# Mutating an antibody Fv against a sigma-70 region 4 domain

The binder covers a glutamate-rich surface formed by neighbouring helices and their connecting loops. The target is an RNA polymerase sigma factor 70 region 4 type 2 domain-containing protein from the Patescibacteria group.

Target sequence: MTNLDKAISILPEHYRKVLELRFDKKFTIHETAEYMNLEMVAVRNLQYRALKELNQVLAELHRANAISKKYS

Starting Fv: VH: EVHLQQSGPELVKPGASVKMSCKTSGYIPPGAYVHWMKQSHGKSLEWIGGIELKGGDATYNQKFKVRATLTVGRSSSTAYMDLRSLTSEDSAVYYCVRRGQPGVSGMDVWGAGTTVTVSS VL: DIVLTQSPGSLTVSLGQRATISCRASESLKDSRLNLLHWYQQKPGQSPKLLIYRASNLEFGIPARFNGSGSGTDFALTINPVEADDVATYFCQQSYSDVRTFGGGTKLEIK

The predicted pose of the binder on its target:
């Protein structure tokens, strides 16, 4: 399991869902809005927050790996 | 069942402001928006803007942004529109609308409208 | 802004006949398989009522004699057969853009 897979698994469900639809399923913003029953602006806002949280979690995982390697 | 209850008619003078309300009943899903539409007598509709009920994030048609302000009450069940510096061109029926059902992309829930009359 | 041009501006038909209302968009309203164009009915003194969403999907409770068709830039609402209850103004509306726009409306009358 990659650090990316781990980071995604930690996210709140609605963050995971929007990222899955947009980047794994390659849905457009319109398609994602229809699927999630959201306004397009709400999808864009949700995606922004999801990516921001994902980046924070990835940074923490990378820091944790660096600490573990230091003491191994 | 979702419905929208709008505040009553307004008669105001040019240069005045008006604040109208739109109370939603029933379930408010995450990310739900209330939109505002203007309809002058005998004309089509214009989108003014929309606001997220729970978060209060507002988006505007640039045409209206200078004189319109959208807000949401503390309970997240009432949306407000404040129109300022009114002229006779602002005389219209103002509707609040939202999506009421999952999978329906159109605006299927409409308020009865608030009639604003600007008289000299 | 996306301009929606409806034709005709008014239409007079006999009971039981077919009425067809056109809506043309200044740019495509199609995203993948979605056509983000909707139809509304407005009777005098009333709020608009959703008839058809995403070009061809009938809203719950709307009679099957209402039919939506078209894709991209060209759309139509067909009422067949026309009944007395159908006297109203009909609007198309797009949600392809965040800035929603409406057609100018088509007034349906019965002779």

All structures and binding effects described here are predictions, not measurements. Binder residues are marked VH or VL and numbered sequentially along each chain. Each mutant is made from the best design so far, called the parent, and compared with it.

## 1. VL Asp98 to Asn

Applied to the starting Fv, VL Asp98 to Asn is predicted to be detrimental to binding. The aspartate forms a salt bridge with target Arg44, and the mutant cannot be placed reliably on the target. Asparagine is similar in size but neutral, so the charge probably matters. The parent stays.

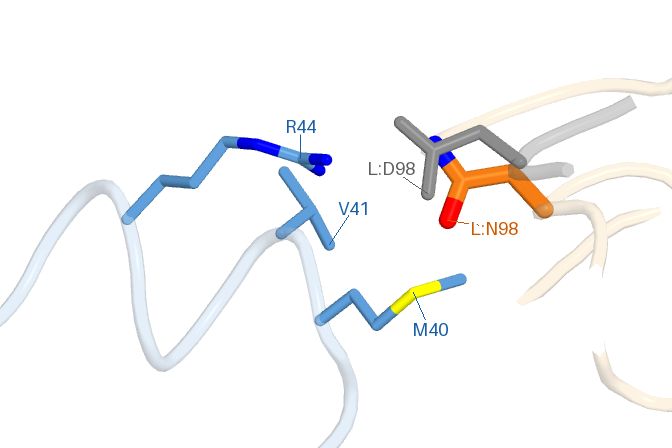
VL Asp98 to Asn, with the old side chain gray, the new one orange, and target Met40, Val41 and Arg44 blue. In every panel, a dashed line is a polar contact in that particular model; the text follows the consensus of the predictions, so the two can differ.

## 2. VH Pro30 to Ser

VH Pro30 to Ser leaves the predicted stability of the complex about unchanged. Either residue only grazes target Leu38, which suggests that this CDR-H1 position contributes little. Proline is retained.

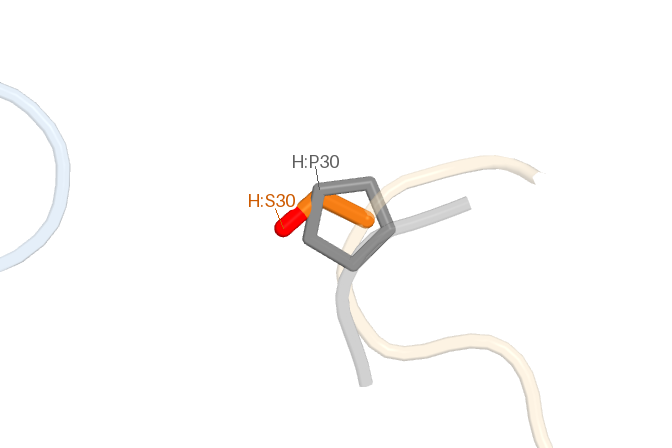
VH Pro30 to Ser, with no target residue near enough to draw.

## 3. VL Ser32 to Arg

VL Ser32 to Arg is flagged as a predicted affinity gain. The CDR-L1 serine hydrogen-bonds to target Glu31. Arginine makes a salt bridge there instead, and reaches further to lie against target Thr28 and hydrogen-bond to the backbone of target Lys26. A long, positive side chain appears to suit this acidic spot. The mutant becomes the parent.

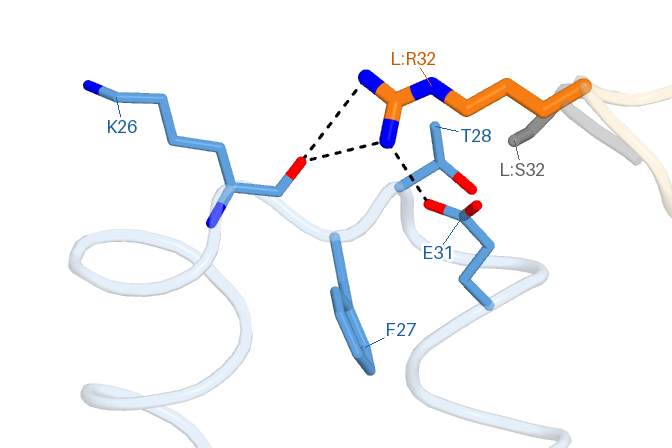
VL Ser32 to Arg, with target Lys26, Phe27, Thr28 and Glu31.

## 4. VH Pro102 to Gly, VL Asp31 to Ser

Together, VH Pro102 to Gly and VL Asp31 to Ser are predicted to benefit binding. Proline only brushes target Asn37, whereas the more flexible glycine makes a backbone hydrogen bond to it. Nearby, VH Val104 settles against target Glu34 and Met40.

Serine keeps the aspartate's hydrogen bonds to target Thr28 and His30 while removing a negative charge near target Glu31. Either mutation could explain the gain, and both carry forward.

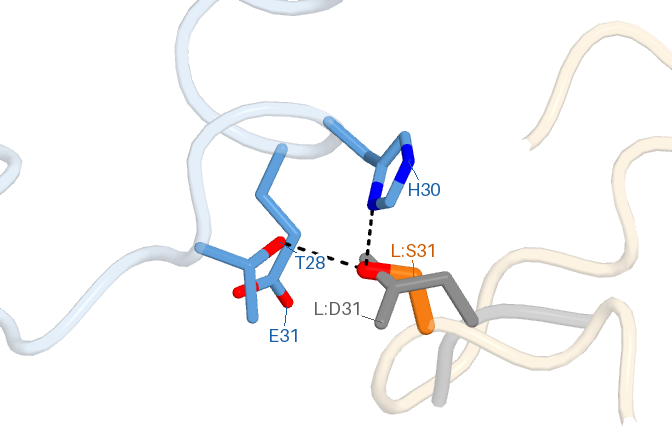
VL Asp31 to Ser, with target Thr28, His30 and Glu31.

## 5. VH Gly102 to Val, VL Ser31 to Lys, VL Tyr96 to Met

Combining VH Gly102 to Val, VL Ser31 to Lys and VL Tyr96 to Met greatly destabilizes the modelled complex. The parent residues supply hydrogen bonds to target Asn37, Thr28 and His30, and the tyrosine also rests against that histidine. The mutant has no dependable binding pose, so contacts cannot show which mutation is responsible. None is kept.

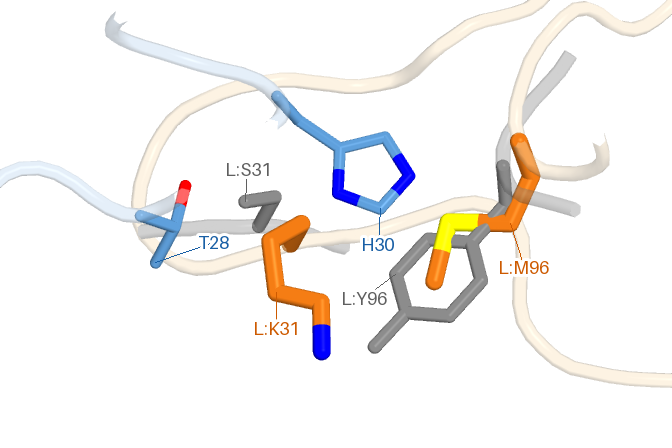
VL Ser31 to Lys and VL Tyr96 to Met, with target Thr28 and His30.

## 6. VH Arg99 to Tyr, VH Gly102 to Gln

VH Arg99 to Tyr with VH Gly102 to Gln is flagged as a large predicted affinity loss. Tyrosine still touches target Glu39, but lacks the arginine's salt bridge to it and hydrogen bonds to target Asn37. Glutamine also loses the glycine's backbone bond to that asparagine. The combined loss of polar contacts from CDR-H3 is a plausible cause. The parent stays.

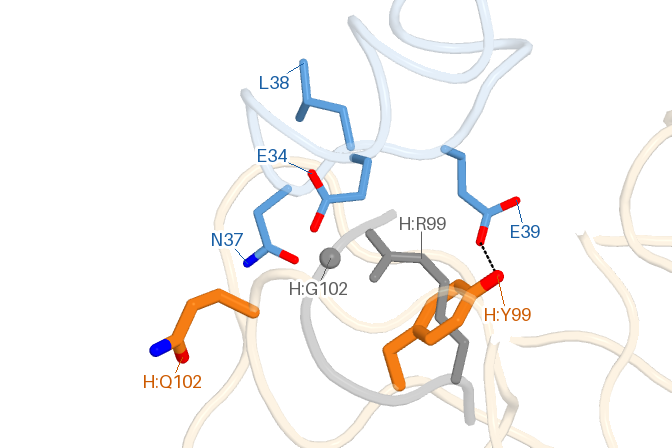
VH Arg99 to Tyr and VH Gly102 to Gln, with target Glu34, Asn37, Leu38 and Glu39.

## 7. VH Tyr33 to Phe, VL Ser95 to Arg, VL Arg100 to Lys

In this parent, VH Tyr33 to Phe, VL Ser95 to Arg and VL Arg100 to Lys are predicted to impair binding. Phenylalanine keeps the packing against target Glu39, lysine keeps the salt bridge to it, and VL position 95 remains marginal. Elsewhere, VH Arg99 switches its salt bridge from target Glu39 to Glu34, and VH Gly102 loses its bond to target Asn37. The cost may therefore be indirect. The mutant is dropped.

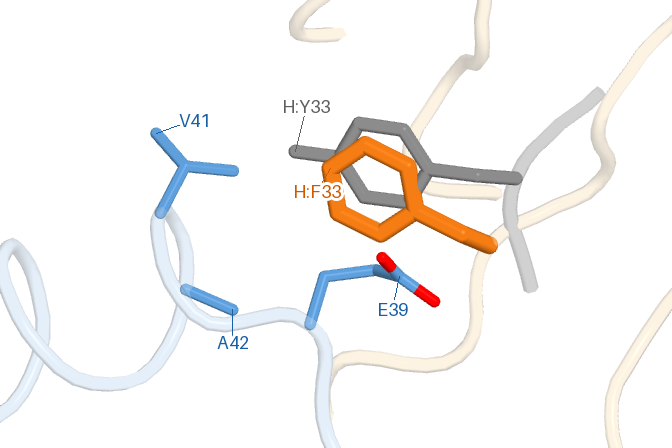
VH Tyr33 to Phe, with target Glu39, Val41 and Ala42.

## 8. VH Ala32 to Pro, VH Arg99 to Pro, VL Asn35 to Glu

The set of VH Ala32 to Pro, VH Arg99 to Pro and VL Asn35 to Glu stabilizes the modelled complex. VH position 32 and VL position 35 have no persistent target contact before or after. The arginine's bonds to target Asn37 and Glu39 disappear, but VH Gln101 now lies against target Glu34 and Asn37 and hydrogen-bonds to the backbone of the former.

Proline restricts the backbone and may hold CDR-H3 in a useful shape, although no single mutation can be credited. All three enter the parent.

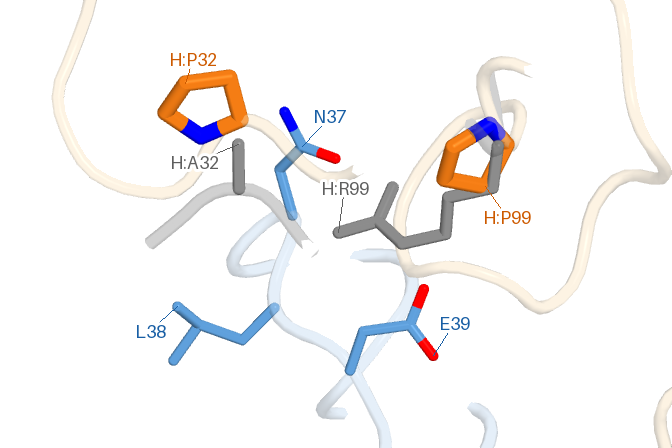
VH Arg99 to Pro and VH Ala32 to Pro, with target Asn37, Leu38 and Glu39.

## 9. VL Ser31 to Asp, VL Leu34 to His, VL Ser95 to Asn

VL Ser31 to Asp, VL Leu34 to His and VL Ser95 to Asn are flagged for a large drop in predicted affinity. Aspartate keeps the serine's hydrogen bonds but returns a negative charge beside target Glu31. Histidine loses the leucine's packing against target His30 and Glu31, while VL position 95 stays peripheral. Repulsion and lost packing may both contribute. The parent stays.

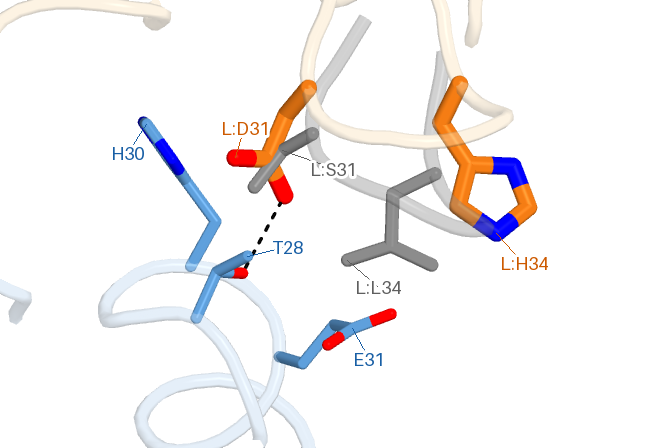
VL Ser31 to Asp and VL Leu34 to His, with target Thr28, His30 and Glu31.

## 10. VL Leu34 to Phe, VL Leu36 to Gln

Applied together, VL Leu34 to Phe and VL Leu36 to Gln are predicted to be highly detrimental to binding. Phenylalanine keeps contact with target Glu31 but not His30, which the glutamine still touches. VL Arg33 loses its backbone hydrogen bond to target Glu31. The leucines seem to fit here better than an aromatic and a polar replacement, and both are retained.

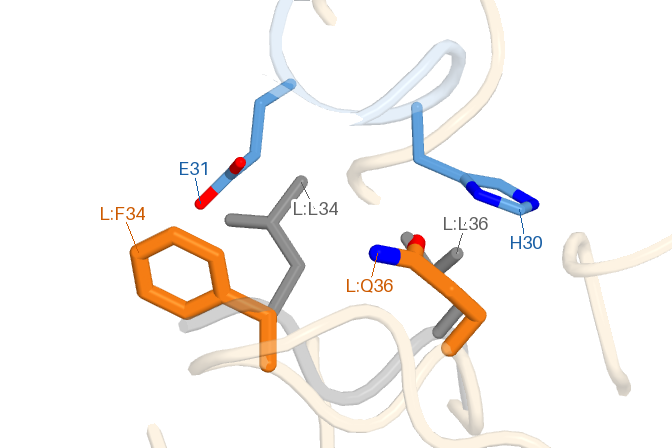
VL Leu34 to Phe and VL Leu36 to Gln, with target His30 and Glu31.

## 11. VL Leu36 to Phe

VL Leu36 to Phe strongly destabilizes the predicted complex. The ring still meets target His30, but VL Leu34 no longer does. The hydrogen bonds from VL Arg33 to target Glu31 and from VH Gln101 to target Glu34 also disappear. The extra bulk probably displaces neighbouring contacts, and leucine stays.

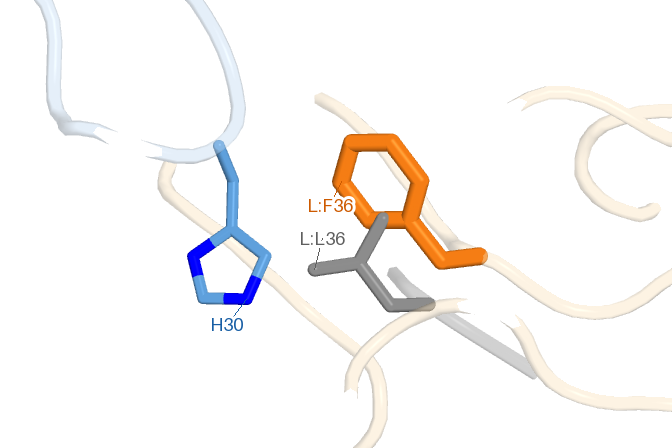
VL Leu36 to Phe, with target His30.

## 12. VH Tyr33 to His, VH Ser105 to Thr, VL Arg32 to Met

VH Tyr33 to His, VH Ser105 to Thr and VL Arg32 to Met are flagged as a severe loss of computed affinity. In the parent, the tyrosine lies against target Glu39, the serine skims target Glu34 and the arginine pairs with target Glu31. Methionine cannot form that salt bridge, but the mutant's placement is too uncertain to establish a cause. None carries forward.

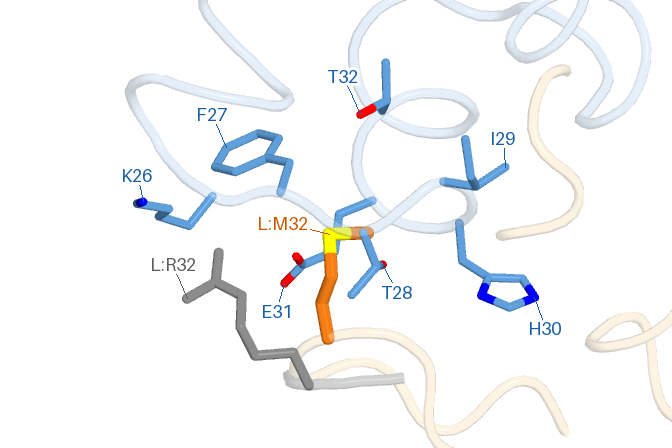
VL Arg32 to Met, laid onto the parent's pose, with target residues Lys26 through Thr32.

## 13. VH Gly102 to Pro, VL Arg32 to Ser

The reversions VH Gly102 to Pro and VL Arg32 to Ser are predicted to harm binding greatly. Proline touches target Asn37, Leu38 and Glu39 but lacks the glycine's backbone hydrogen bond. Serine replaces the salt bridge to target Glu31 with a hydrogen bond. The binder shifts, and VH Val104 leaves target Met40. The added packing apparently cannot offset these losses, so the parent stays.

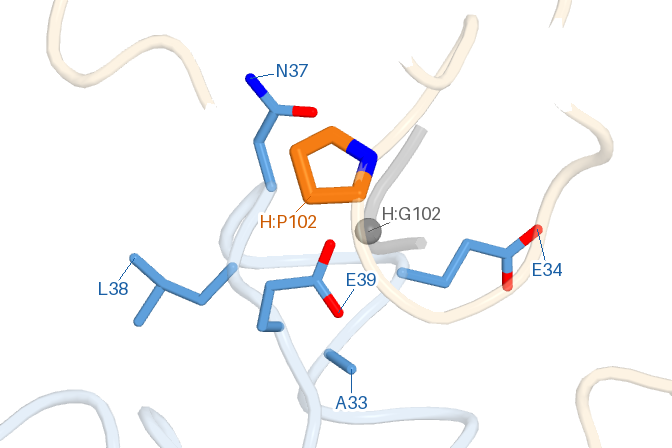
VH Gly102 to Pro, with target Ala33, Glu34, Asn37, Leu38 and Glu39.

## 14. VH Tyr33 to Asn, VL Arg100 to Met

VH Tyr33 to Asn with VL Arg100 to Met sharply destabilizes the modelled complex. Asparagine adds a hydrogen bond to target Glu39, but methionine gives up the arginine's salt bridge to it and makes no lasting contact. The binder also moves on the target. A neutral hydrogen bond may be a poor substitute for the charge pair and aromatic ring. The mutant is dropped.

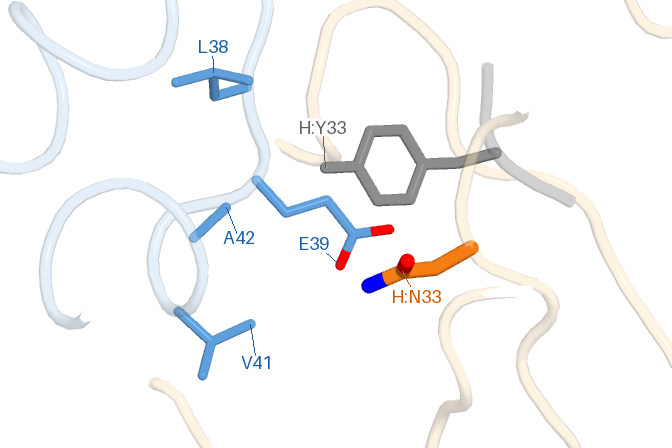
VH Tyr33 to Asn, with target Leu38, Glu39, Val41 and Ala42.

## 15. VH Gly102 to Lys, VH Val104 to Tyr

VH Gly102 to Lys with VH Val104 to Tyr is flagged as a large predicted affinity loss. Lysine loses the bond to target Asn37, and tyrosine only grazes target Glu34, where valine fits against both Glu34 and Met40. VH Gln101 loses its contacts too, suggesting that CDR-H3 cannot seat with this much bulk. Neither mutation is kept.

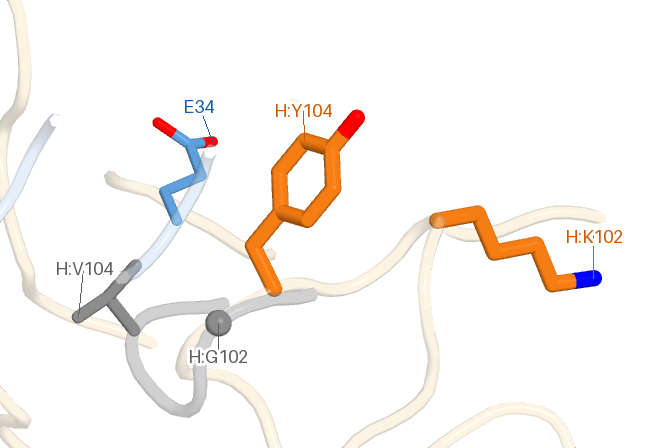
VH Val104 to Tyr and VH Gly102 to Lys, with the parent laid onto the mutant's pose beside target Glu34.

## 16. VH Tyr33 to Leu, VL Leu34 to Met

Applied to this parent, VH Tyr33 to Leu and VL Leu34 to Met are predicted to weaken binding. Leucine maintains the packing against target Glu39, and methionine that against target His30 and Glu31. VL Arg33 loses its backbone bond to target Glu31, but other contacts form, so the contacts do not clearly explain the result. The parent stays.

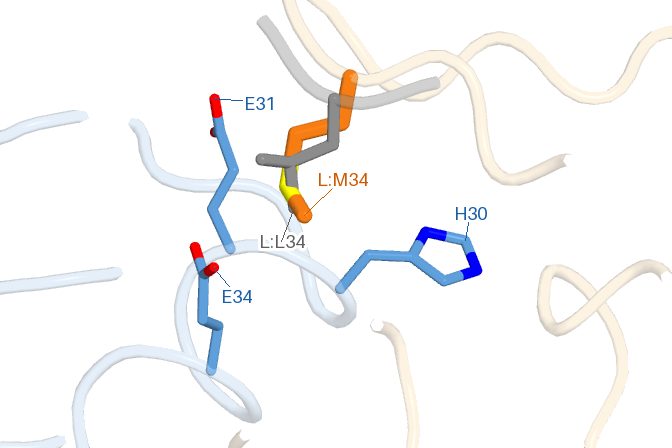
VL Leu34 to Met, with target His30, Glu31 and Glu34.

## Final design

Mutant 8 is the best design overall, with a confidently modelled interface and far better predicted binding than the starting Fv. In VH it carries Ala32 to Pro, Arg99 to Pro and Pro102 to Gly. In VL it carries Asp31 to Ser, Ser32 to Arg and Asn35 to Glu.

Final Fv: VH: EVHLQQSGPELVKPGASVKMSCKTSGYIPPGPYVHWMKQSHGKSLEWIGGIELKGGDATYNQKFKVRATLTVGRSSSTAYMDLRSLTSEDSAVYYCVRPGQGGVSGMDVWGAGTTVTVSS VL: DIVLTQSPGSLTVSLGQRATISCRASESLKSRRLELLHWYQQKPGQSPKLLIYRASNLEFGIPARFNGSGSGTDFALTINPVEADDVATYFCQQSYSDVRTFGGGTKLEIK

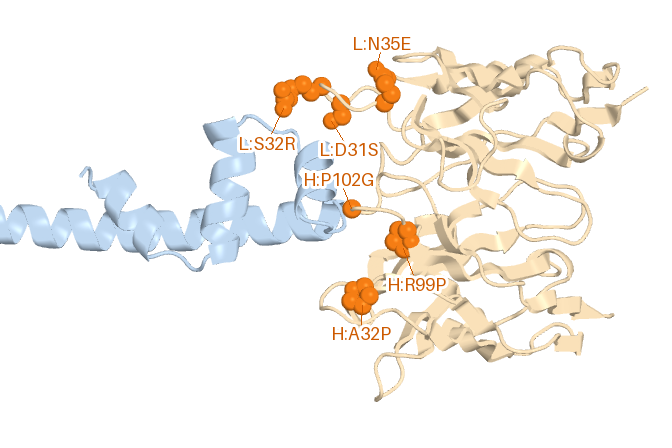
The final complex, with the target pale blue, the binder pale orange and side chains that differ from the start as orange spheres.

## What this target wants from a binder

The predictions favor complementary charges: VL Arg32 and Arg33 at target Glu31, VL Arg100 at target Glu39, and VL Asp98 at target Arg44. Around target His30, they favor a small, neutral hydrogen-bonding residue at VL position 31, with packing from VL Leu34, Leu36 and Tyr96.

In VH, Tyr33 and His35 meet target Glu39. The favored CDR-H3 uses polar Gln101, flexible Gly102 and compact Val104 to cover target Glu34, Asn37 and Met40. Most of these preferences are inferred from contacts and combined mutations; only those at VL positions 32, 36 and 98 rest on single mutants.

The predictions argue against neutralizing the salt bridges made by VL, placing an acid at VL position 31, adding bulk at VL position 36, or putting large side chains at VH positions 102 and 104.